A leucine near the amino terminus of the target, citrate lyase holo-[acyl-carrier protein] synthase from an unclassified Vibrio, lay at the centre of the site bound by a 64-residue minibinder. The structures and binding changes described here came from a prediction model's assessment of each variant's interface, and none was measured.

Target sequence: MHSSISLYDSYLCKETRAKKQQQLVKKFKTPVITIKAHMPKELRKNGYVAEIIEQAFQSVKQTLSQQGFIIVASDDHKGFAGEERYLAVQCRSASELKKFMMEIENSHSLGQLMDLNVMDGEGKTISRGSCKMSARKCIICNCPAPECAKRHQHNLEELNARIEQIIEESMVTA

Starting binder: GPLARLSREETADVLREFFDMHPDLTQDEATRIIRRDAGDNEDFYRLFVEVLPEVIEELKYENQ

The two are predicted to dock like this:
Amino acid sequence: MHSSISLYDSYLCKETRAKKQQQLVKKFKTPVITIKAHMPKELRKNGYVAEIIEQAFQSVKQTLSQQGFIIVASDDHKGFAGEERYLAVQCRSASELKKFMMEIENSHSLGQLMDLNVMDGEGKTISRGSCKMSARKCIICNCPAPECAKRHQHNLEELNARIEQIIEESMVTA
Amino acid sequence: GPLARLSREETADVLREFFDMHPDLTQDEATRIIRRDAGDNEDFYRLFVEVLPEVIEELKYENQ
């Protein structure tokens, strides 16, 4: 048994993320993008999270520039699963911002491994459903991910192998 | 402590973070940690143990 493991540390980590998000919202009154990676435990020690976060950040910057949206502040947090980044963005609407973030998730070669959360300027998280966007797709069979998960269509070994394939293909073309 | 007053949704959030921080834990190991941290607080223990398998199942599919 690991005497150093506690639920209180997890509570504090969650509160730290929320605090960083709320500090940006309160100070700048803008939407806030949170950049995280989806990475199973077995794959976290390979440096993949750092690469996903960096590529996500570059795609977000490019998209924001193309739309005339401005990053007015940034912050970060090194969690146990790896780096997370927070961007305060001056834009026309938080809902539009979320749609562009979902477009990155849907089109980028690593997009299925990205989690691009948007919190509006009042601190409310915007879901894919509230933007009338389709559910995230399963990385193995390309059906809607919630439906694939409900049916238990794929085991963890299959998923890990597919994730590594996605990452390796992306790195070869870089 | 603050964990004793969490809603069901907040409990799930703490457990999601818990497995993010400690991804090697089994459900049985997590249950033992919950019992230890809850002490004599049965409401804390019961809520976390009720939510725990839902979070584990959810995280299994989020790694897809």

That leucine, target Leu7, was enclosed by binder Leu3, Phe18, Ile34, Asp37, Phe44 and Phe48. It lay in a helix, with target Ile5 in the loop before it and Tyr8, Ser10, Tyr11, Lys14 and Arg17 further along. Each step altered the best design so far.

The first step combined p.Asp20Gln and p.Asp37Tyr, and predicted affinity fell far below that of the starting design. Asp20, in the binder's first helix, had formed a salt bridge with target Arg44, while Asp37, in the second, had hydrogen-bonded to the backbone of target Leu7. Glutamine lacks the charge for the one role and tyrosine was probably too large for the other, but the variant had no reliable pose and the effects could not be separated.

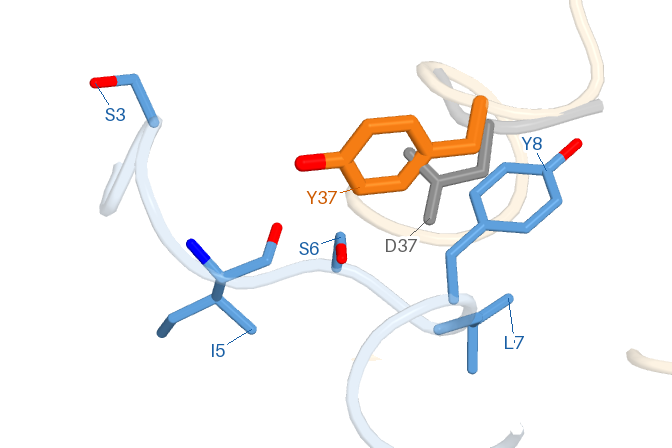
The p.Asp37Tyr change laid onto the earlier pose near target Ser6, Leu7 and Tyr8, with the old side chain gray, the new one orange and target residues blue. These views use one predicted model apiece and draw its polar contacts as dashes; the text follows the consensus of the predictions, so the two can differ.

With p.Leu6Tyr, the binder was predicted to hold the target more loosely. Leu6, in the binder's opening loop, had only grazed target Tyr11, and tyrosine rested against it properly. However, binder Leu3 lost target Tyr8, and binder Glu17 came near the like charge of target Glu84. The larger ring may have gained its contact by displacing its neighbours.

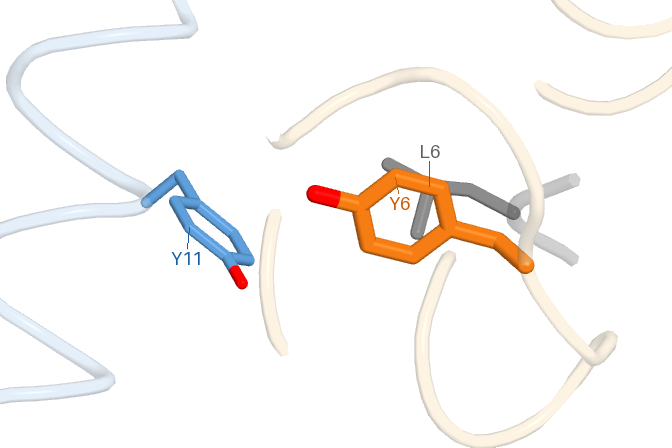
The p.Leu6Tyr change beside target Tyr11.

Applied to the first helix, p.Leu15Arg was predicted to be severely detrimental to binding. Leu15 had made only glancing contact with target Leu7, yet with arginine the model could not place the binder with confidence. The leucine probably served the binder's own hydrophobic core, where a charge would be costly.

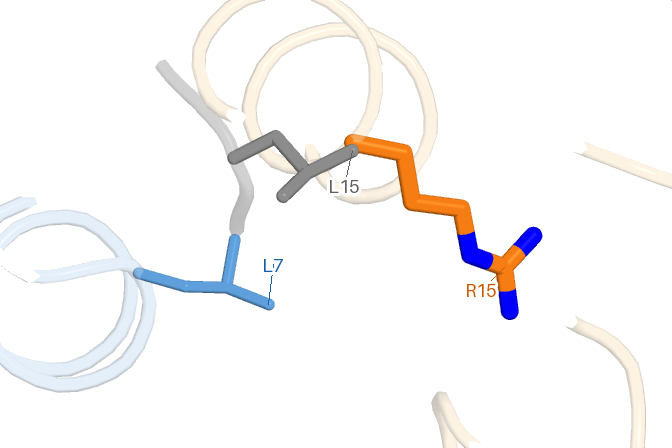
The p.Leu15Arg change near target Leu7.

The predicted affinity conferred by p.Arg32Ala exceeded that of the starting design, and the variant became the best design so far. Neither side chain at this second-helix position touched the target consistently. Elsewhere, binder Met21 gained a backbone-to-backbone hydrogen bond with target Lys41, binder Pro23 met target Pro40, and binder Asp24 met target Leu156. Binder Asp20 gave up a backbone hydrogen bond to target Arg44, and Met21 left target Asp9. The benefit seemed indirect, perhaps a resettling of the binder.

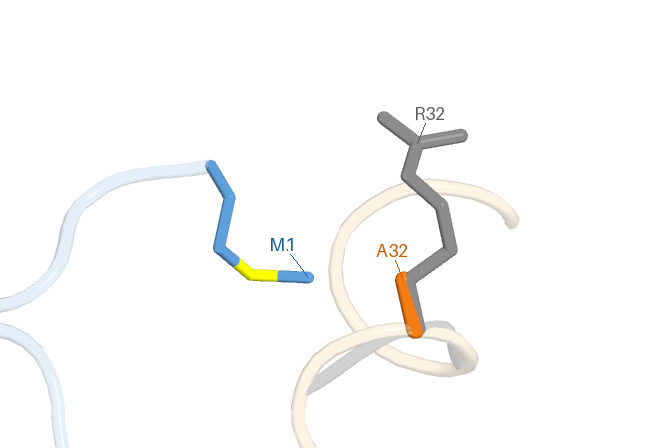
The p.Arg32Ala change near target Met1, with the old binder laid onto the new pose.

Next came p.Tyr61Arg, which improved predicted affinity over the best design so far and was carried forward. Tyr61, in the binder's third helix, had by then been lying against target Pro146, whereas arginine found no lasting partner. The contacts did not explain the gain, although they suggested that this peripheral aromatic contact was dispensable.

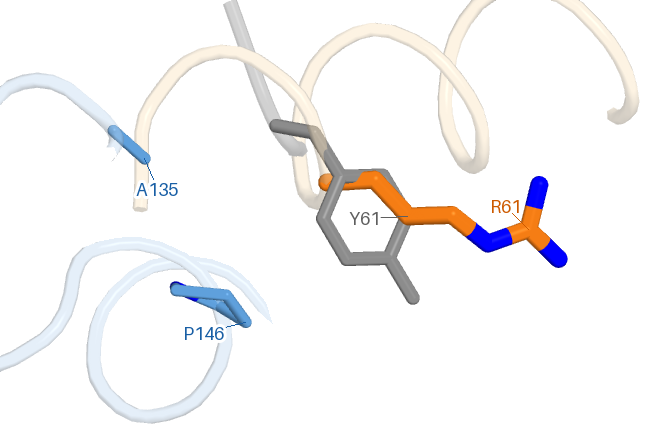
The p.Tyr61Arg change near target Ala135 and Pro146.

Once p.Pro2Ile was introduced, the modelled binding became looser. Pro2, in the binder's opening loop, had nestled against target Tyr8 and Tyr11. Isoleucine held neither, and binder Leu25 also lost target His2. Proline rings stack well on aromatic faces and restrain the backbone, so hydrophobicity alone was probably an inadequate replacement.

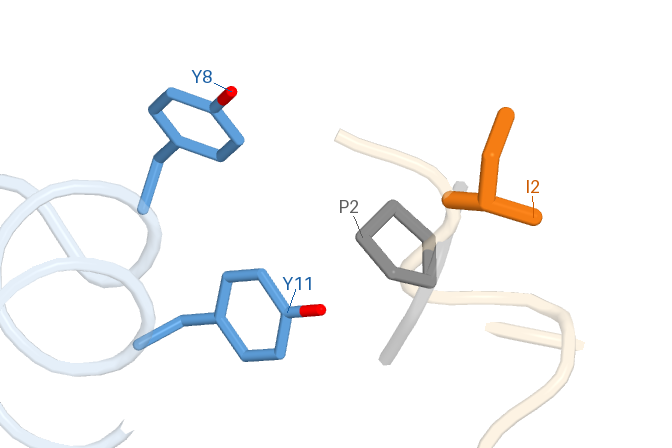
The p.Pro2Ile change beside target Tyr8 and Tyr11.

In the first helix, p.Phe18Trp was predicted to do great harm to binding. Binder Phe18 had lain against target Ile5, Leu7 and Ser10, at the heart of the interface, and the tryptophan variant had no dependable pose. The double ring probably exceeded the space available.

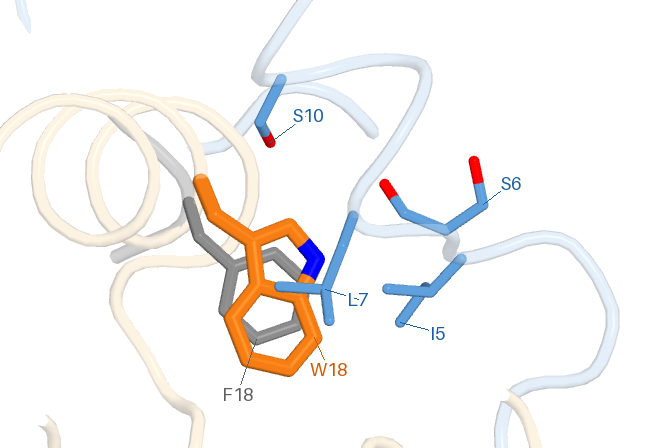
The p.Phe18Trp change laid onto the earlier pose among target Ile5, Ser6, Leu7 and Ser10.

The affinity computed for p.Phe18Tyr trailed far behind that of the best design so far. Only a hydroxyl had been added to the ring touching target Ile5, Leu7 and Ser10, yet again no trustworthy complex emerged. Tyrosine and tryptophan both add bulk and a polar group, and this snug, largely nonpolar space seemed to have no room for such additions.

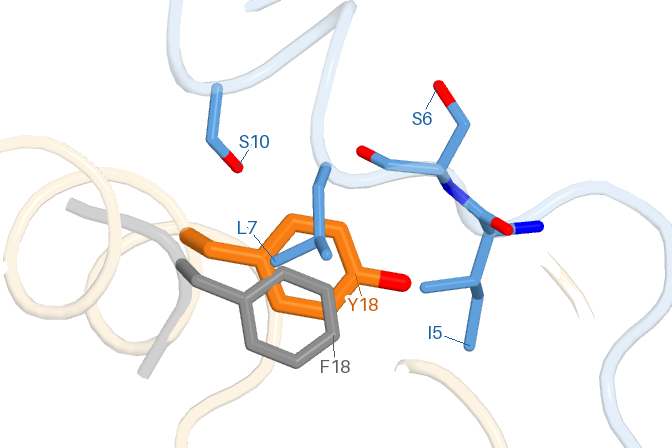
The p.Phe18Tyr change laid onto the earlier pose among target Ile5, Ser6, Leu7 and Ser10.

For the pair p.Asp13Ser and p.Phe48Leu, predicted affinity was greatly diminished. Serine in the first helix still touched target Lys14, and leucine in the third still touched target Leu7. However, binder Leu3 and Ile34 both lost Leu7, although binder Val14 gained it. A smaller residue at 48 may have reshaped the pocket, and serine removed a negative charge beside the lysine, but neither change was tested alone.

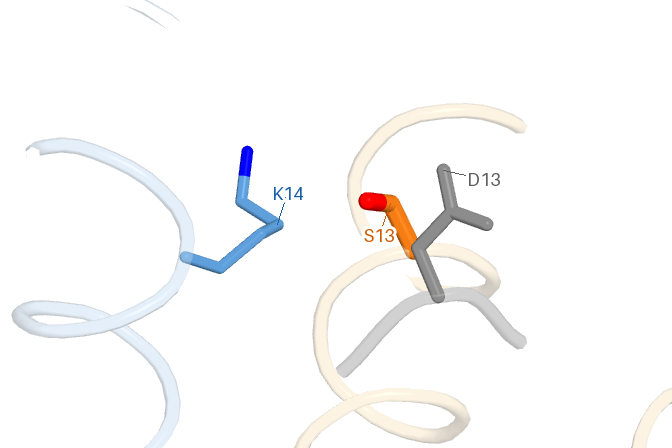
The p.Asp13Ser change beside target Lys14.

With p.Asp24Phe, the binder was expected to bind much as before, and the change was not kept. Asp24, in the loop after the first helix, had touched target Asn155 and Leu156 while lying near the like charge of target Glu42. Phenylalanine removed that repulsion, kept both contacts and reached target Leu159. These apparent advantages brought no clear gain, suggesting that this edge contributed little.

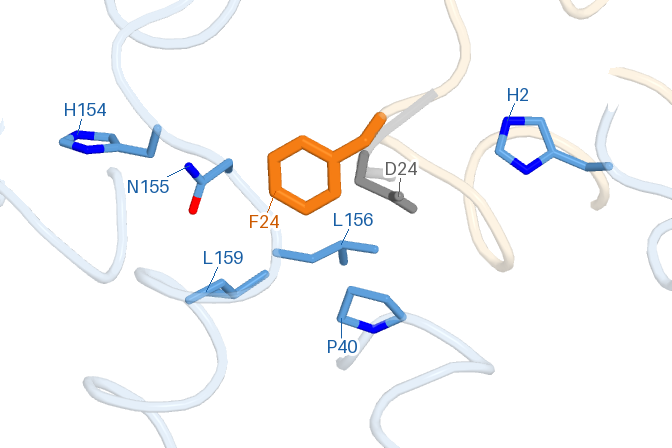
The p.Asp24Phe change near target Asn155, Leu156 and Leu159.

Applied to the second helix, p.Ile33Phe was predicted to be highly detrimental. Binder Ile33 had rested on target Ile5, and with phenylalanine there was no convincing pose. A rigid aromatic ring probably crowded the target's amino-terminal loop where an aliphatic side chain had fitted.

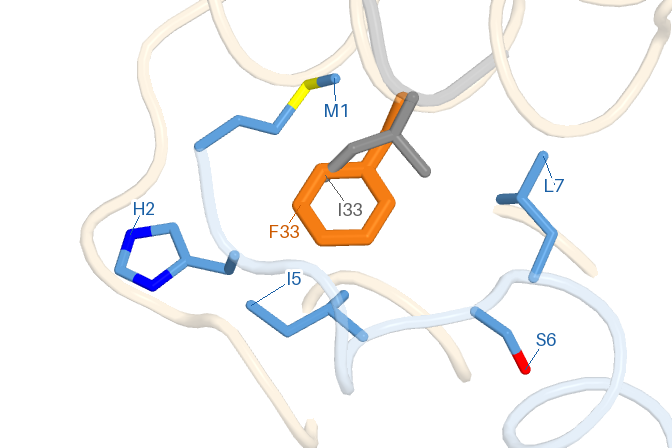
The p.Ile33Phe change laid onto the earlier pose near target His2, Ile5 and Leu7.

The predicted affinity conferred by p.Asp20Trp fell well short of that of the best design so far. Binder Asp20 had formed salt bridges with target Lys36 and Arg44, despite the nearby negative charge of target Asp115. Tryptophan lay against target Lys36, Ala37, His38 and Ala81, while binder Met21 lost its packing on target Lys41 and binder Leu25 lost target His2. The new surface contact apparently could not repay the loss of charge pairing.

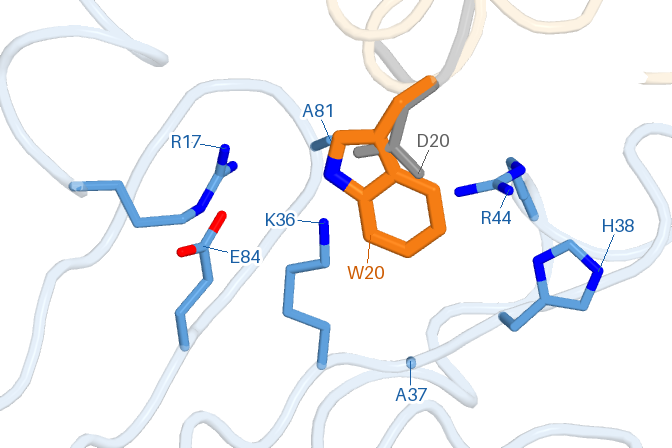
The p.Asp20Trp change near target Lys36, Ala37, His38, Arg44 and Ala81, with the old binder laid onto the new pose.

Under p.Lys60Val, predicted affinity declined. Lys60, in the binder's third helix, had brushed target Ala145 and Pro146, and valine settled against Pro146. Binder Thr26, Ile56 and Asn63 gained contacts with target His152, Lys150 and Ala135 respectively, but binder Asp20 lost its salt bridge to target Arg44. The binder may have leaned toward the periphery at the expense of a more valuable interaction.

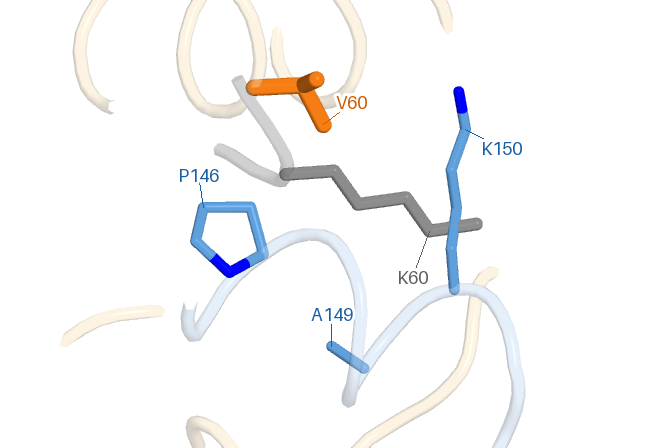
The p.Lys60Val change near target Pro146, Ala149 and Lys150.

Once p.Ile34Phe and p.Asp37Val were made together, the binder was predicted to bind far more loosely. Both second-helix residues had touched target Leu7, with Asp37 also hydrogen-bonding to its backbone. Valine's side chain cannot make that bond, and phenylalanine may have overfilled the pocket. The pose was too uncertain to interpret, and either change could have been responsible.

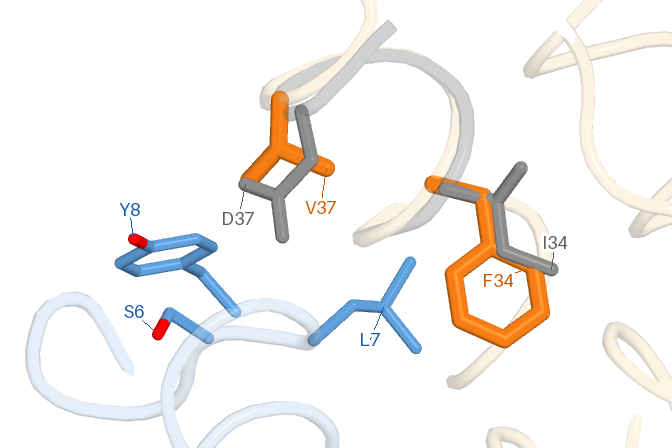
The p.Ile34Phe and p.Asp37Val changes laid onto the earlier pose beside target Ser6, Leu7 and Tyr8.

In the third helix, p.Phe44Arg was predicted to damage binding badly. Binder Phe44 had formed part of the wall around target Leu7, and arginine made no sustained target contact. Binder Leu3 also lost target Tyr8, while binder Glu29 picked up target His2. A flexible, charged side chain presumably left the leucine without part of its nonpolar cover.

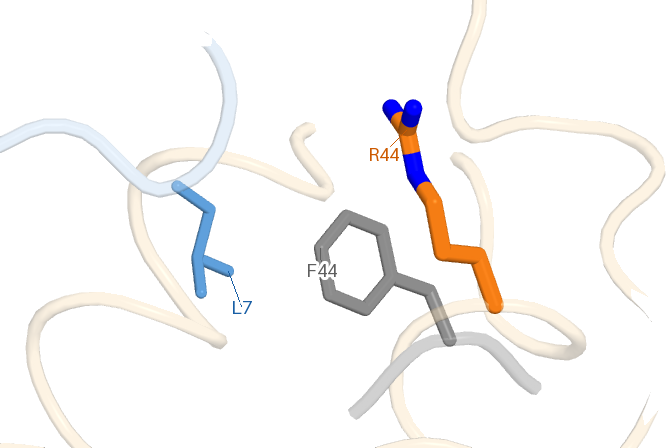
The p.Phe44Arg change beside target Leu7.

The affinity modelled for p.Leu15Gly lagged far behind that of the best design so far. The faint contact with target Leu7 vanished and the pose shifted. Binder Pro2 left target Tyr8 and Tyr11, binder Leu3 left Leu7, and binder Leu6 took up contacts with target Tyr11, Lys14 and Glu15. Glycine leaves a cavity and destabilizes helices, so this result, like the one with arginine, suggested that Leu15 supported the binding surface from within.

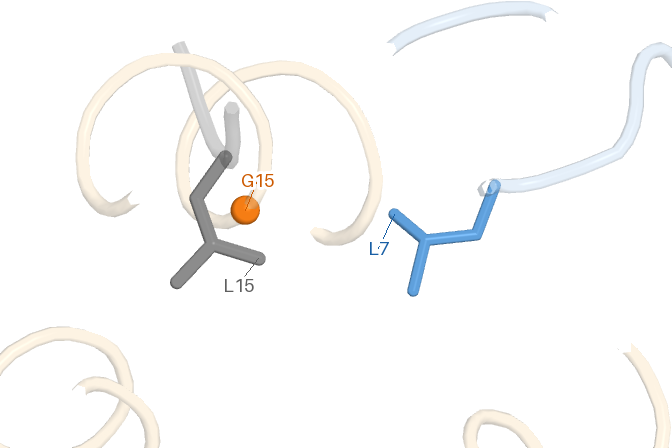
The p.Leu15Gly change near target Leu7.

With p.Glu17Met and p.Lys60Tyr combined, predicted affinity dropped sharply. Methionine in the first helix kept the contacts of Glu17 with target Ser10, Cys13 and Lys14, but could only lie against target Arg17 where glutamate had formed a salt bridge. Binder Asp20 paired with Arg17 and lost target Arg44, and binder Met21 let go of target Lys41 while gaining Asp9 and Arg44. Tyrosine at 60 met target Pro146, as valine had when the Arg44 bridge was also lost. Either change could therefore have disturbed the charge network.

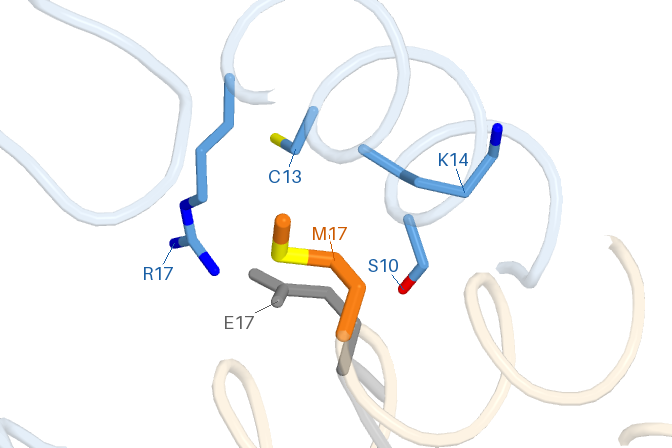
The p.Glu17Met change among target Ser10, Cys13, Lys14 and Arg17.

Once p.Glu29Ser and p.Ile33Val were introduced, the binder was predicted to bind more tightly, and both changes were retained. In the second helix, Glu29 had skimmed target His2 and serine had no regular partner, while valine preserved the contact of Ile33 with target Ile5. Binder Phe18 lost target Ser10, and binder Leu25 lost His2. Smaller side chains may have eased the fit of the target's amino-terminal loop, consistent with the result for phenylalanine at 33, but no new contact explained the gain and neither change could be credited alone.

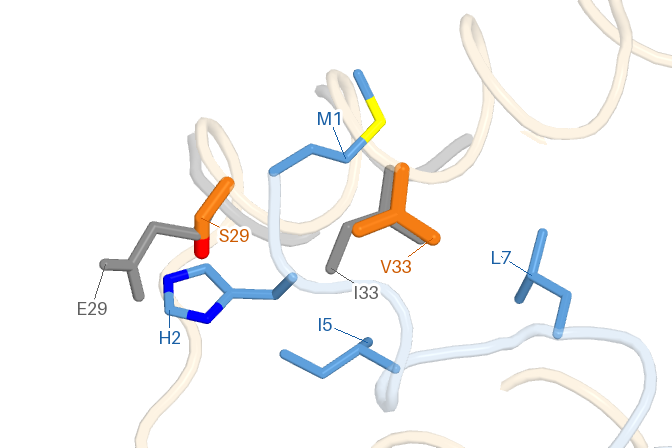
The p.Glu29Ser and p.Ile33Val changes near target His2, Ile5 and Leu7.

Applied together, p.Val14Met and p.Lys60Asp were predicted to be very detrimental to binding. Val14, in the binder's first helix, had fitted against target Tyr11 and Lys14, whereas Lys60 by then had no persistent target contact. The variant could not be placed reliably. Methionine may have been too long to fit against the target helix, although the charge reversal at 60 could also have contributed.

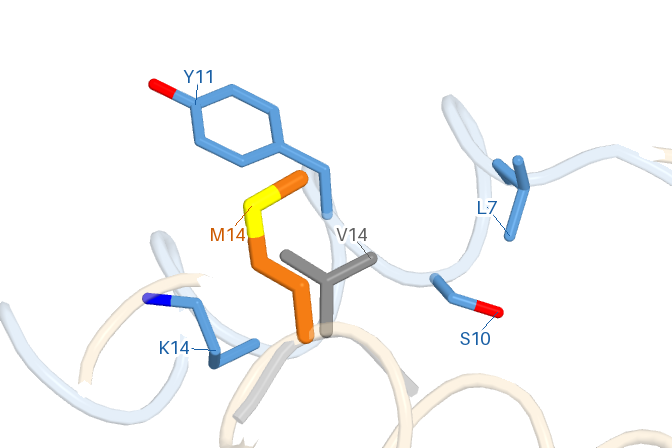
The p.Val14Met change laid onto the earlier pose near target Leu7, Ser10, Tyr11 and Lys14.

The best design overall carried p.Glu29Ser, p.Arg32Ala, p.Ile33Val and p.Tyr61Arg. It had a confidently modelled interface and was predicted to bind far better than the starting design.

Final binder: GPLARLSREETADVLREFFDMHPDLTQDSATAVIRRDAGDNEDFYRLFVEVLPEVIEELKRENQ

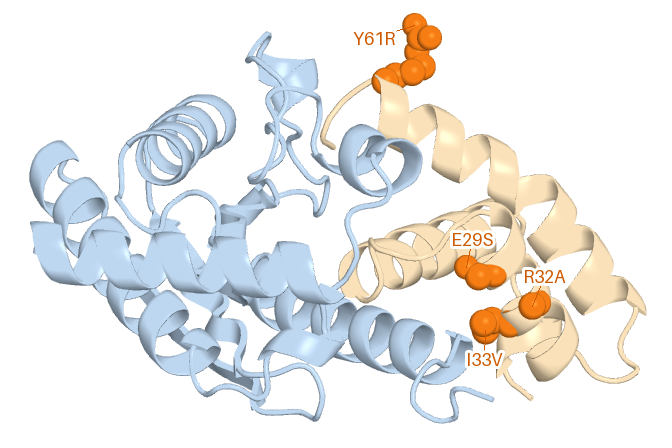
The final complex, with the target pale blue, the binder pale orange and the side chains that differ from the start shown as orange spheres.

The predictions favored, above all, a close-fitting nonpolar pocket for target Leu7, built from binder Leu3, Phe18, Ile34, Phe44 and Phe48 and probably supported by Leu15. Binder Asp37 and Arg36 supplied hydrogen bonds to the backbone of target Leu7 and Ile5 respectively, and a compact aliphatic residue at binder position 33 suited Ile5. Along the target helix, the favored designs kept proline at binder position 2 against Tyr8 and Tyr11, and valine at 14 against Tyr11 and Lys14. They also kept acidic residues at 17 and 20, facing target Arg17 and the Lys36 and Arg44 pair, although only position 20 was tested alone.

The predictions disfavored larger rings at binder positions 18 and 33, a positive charge at 15 or 44, glycine at 15, and the exchange of salt bridges for hydrophobic contact. Extra packing at 6, 24 or 60 brought no predicted benefit. The favored changes instead trimmed side chains on the second helix and removed a peripheral aromatic ring, leaving the pocket and the salt bridges in place.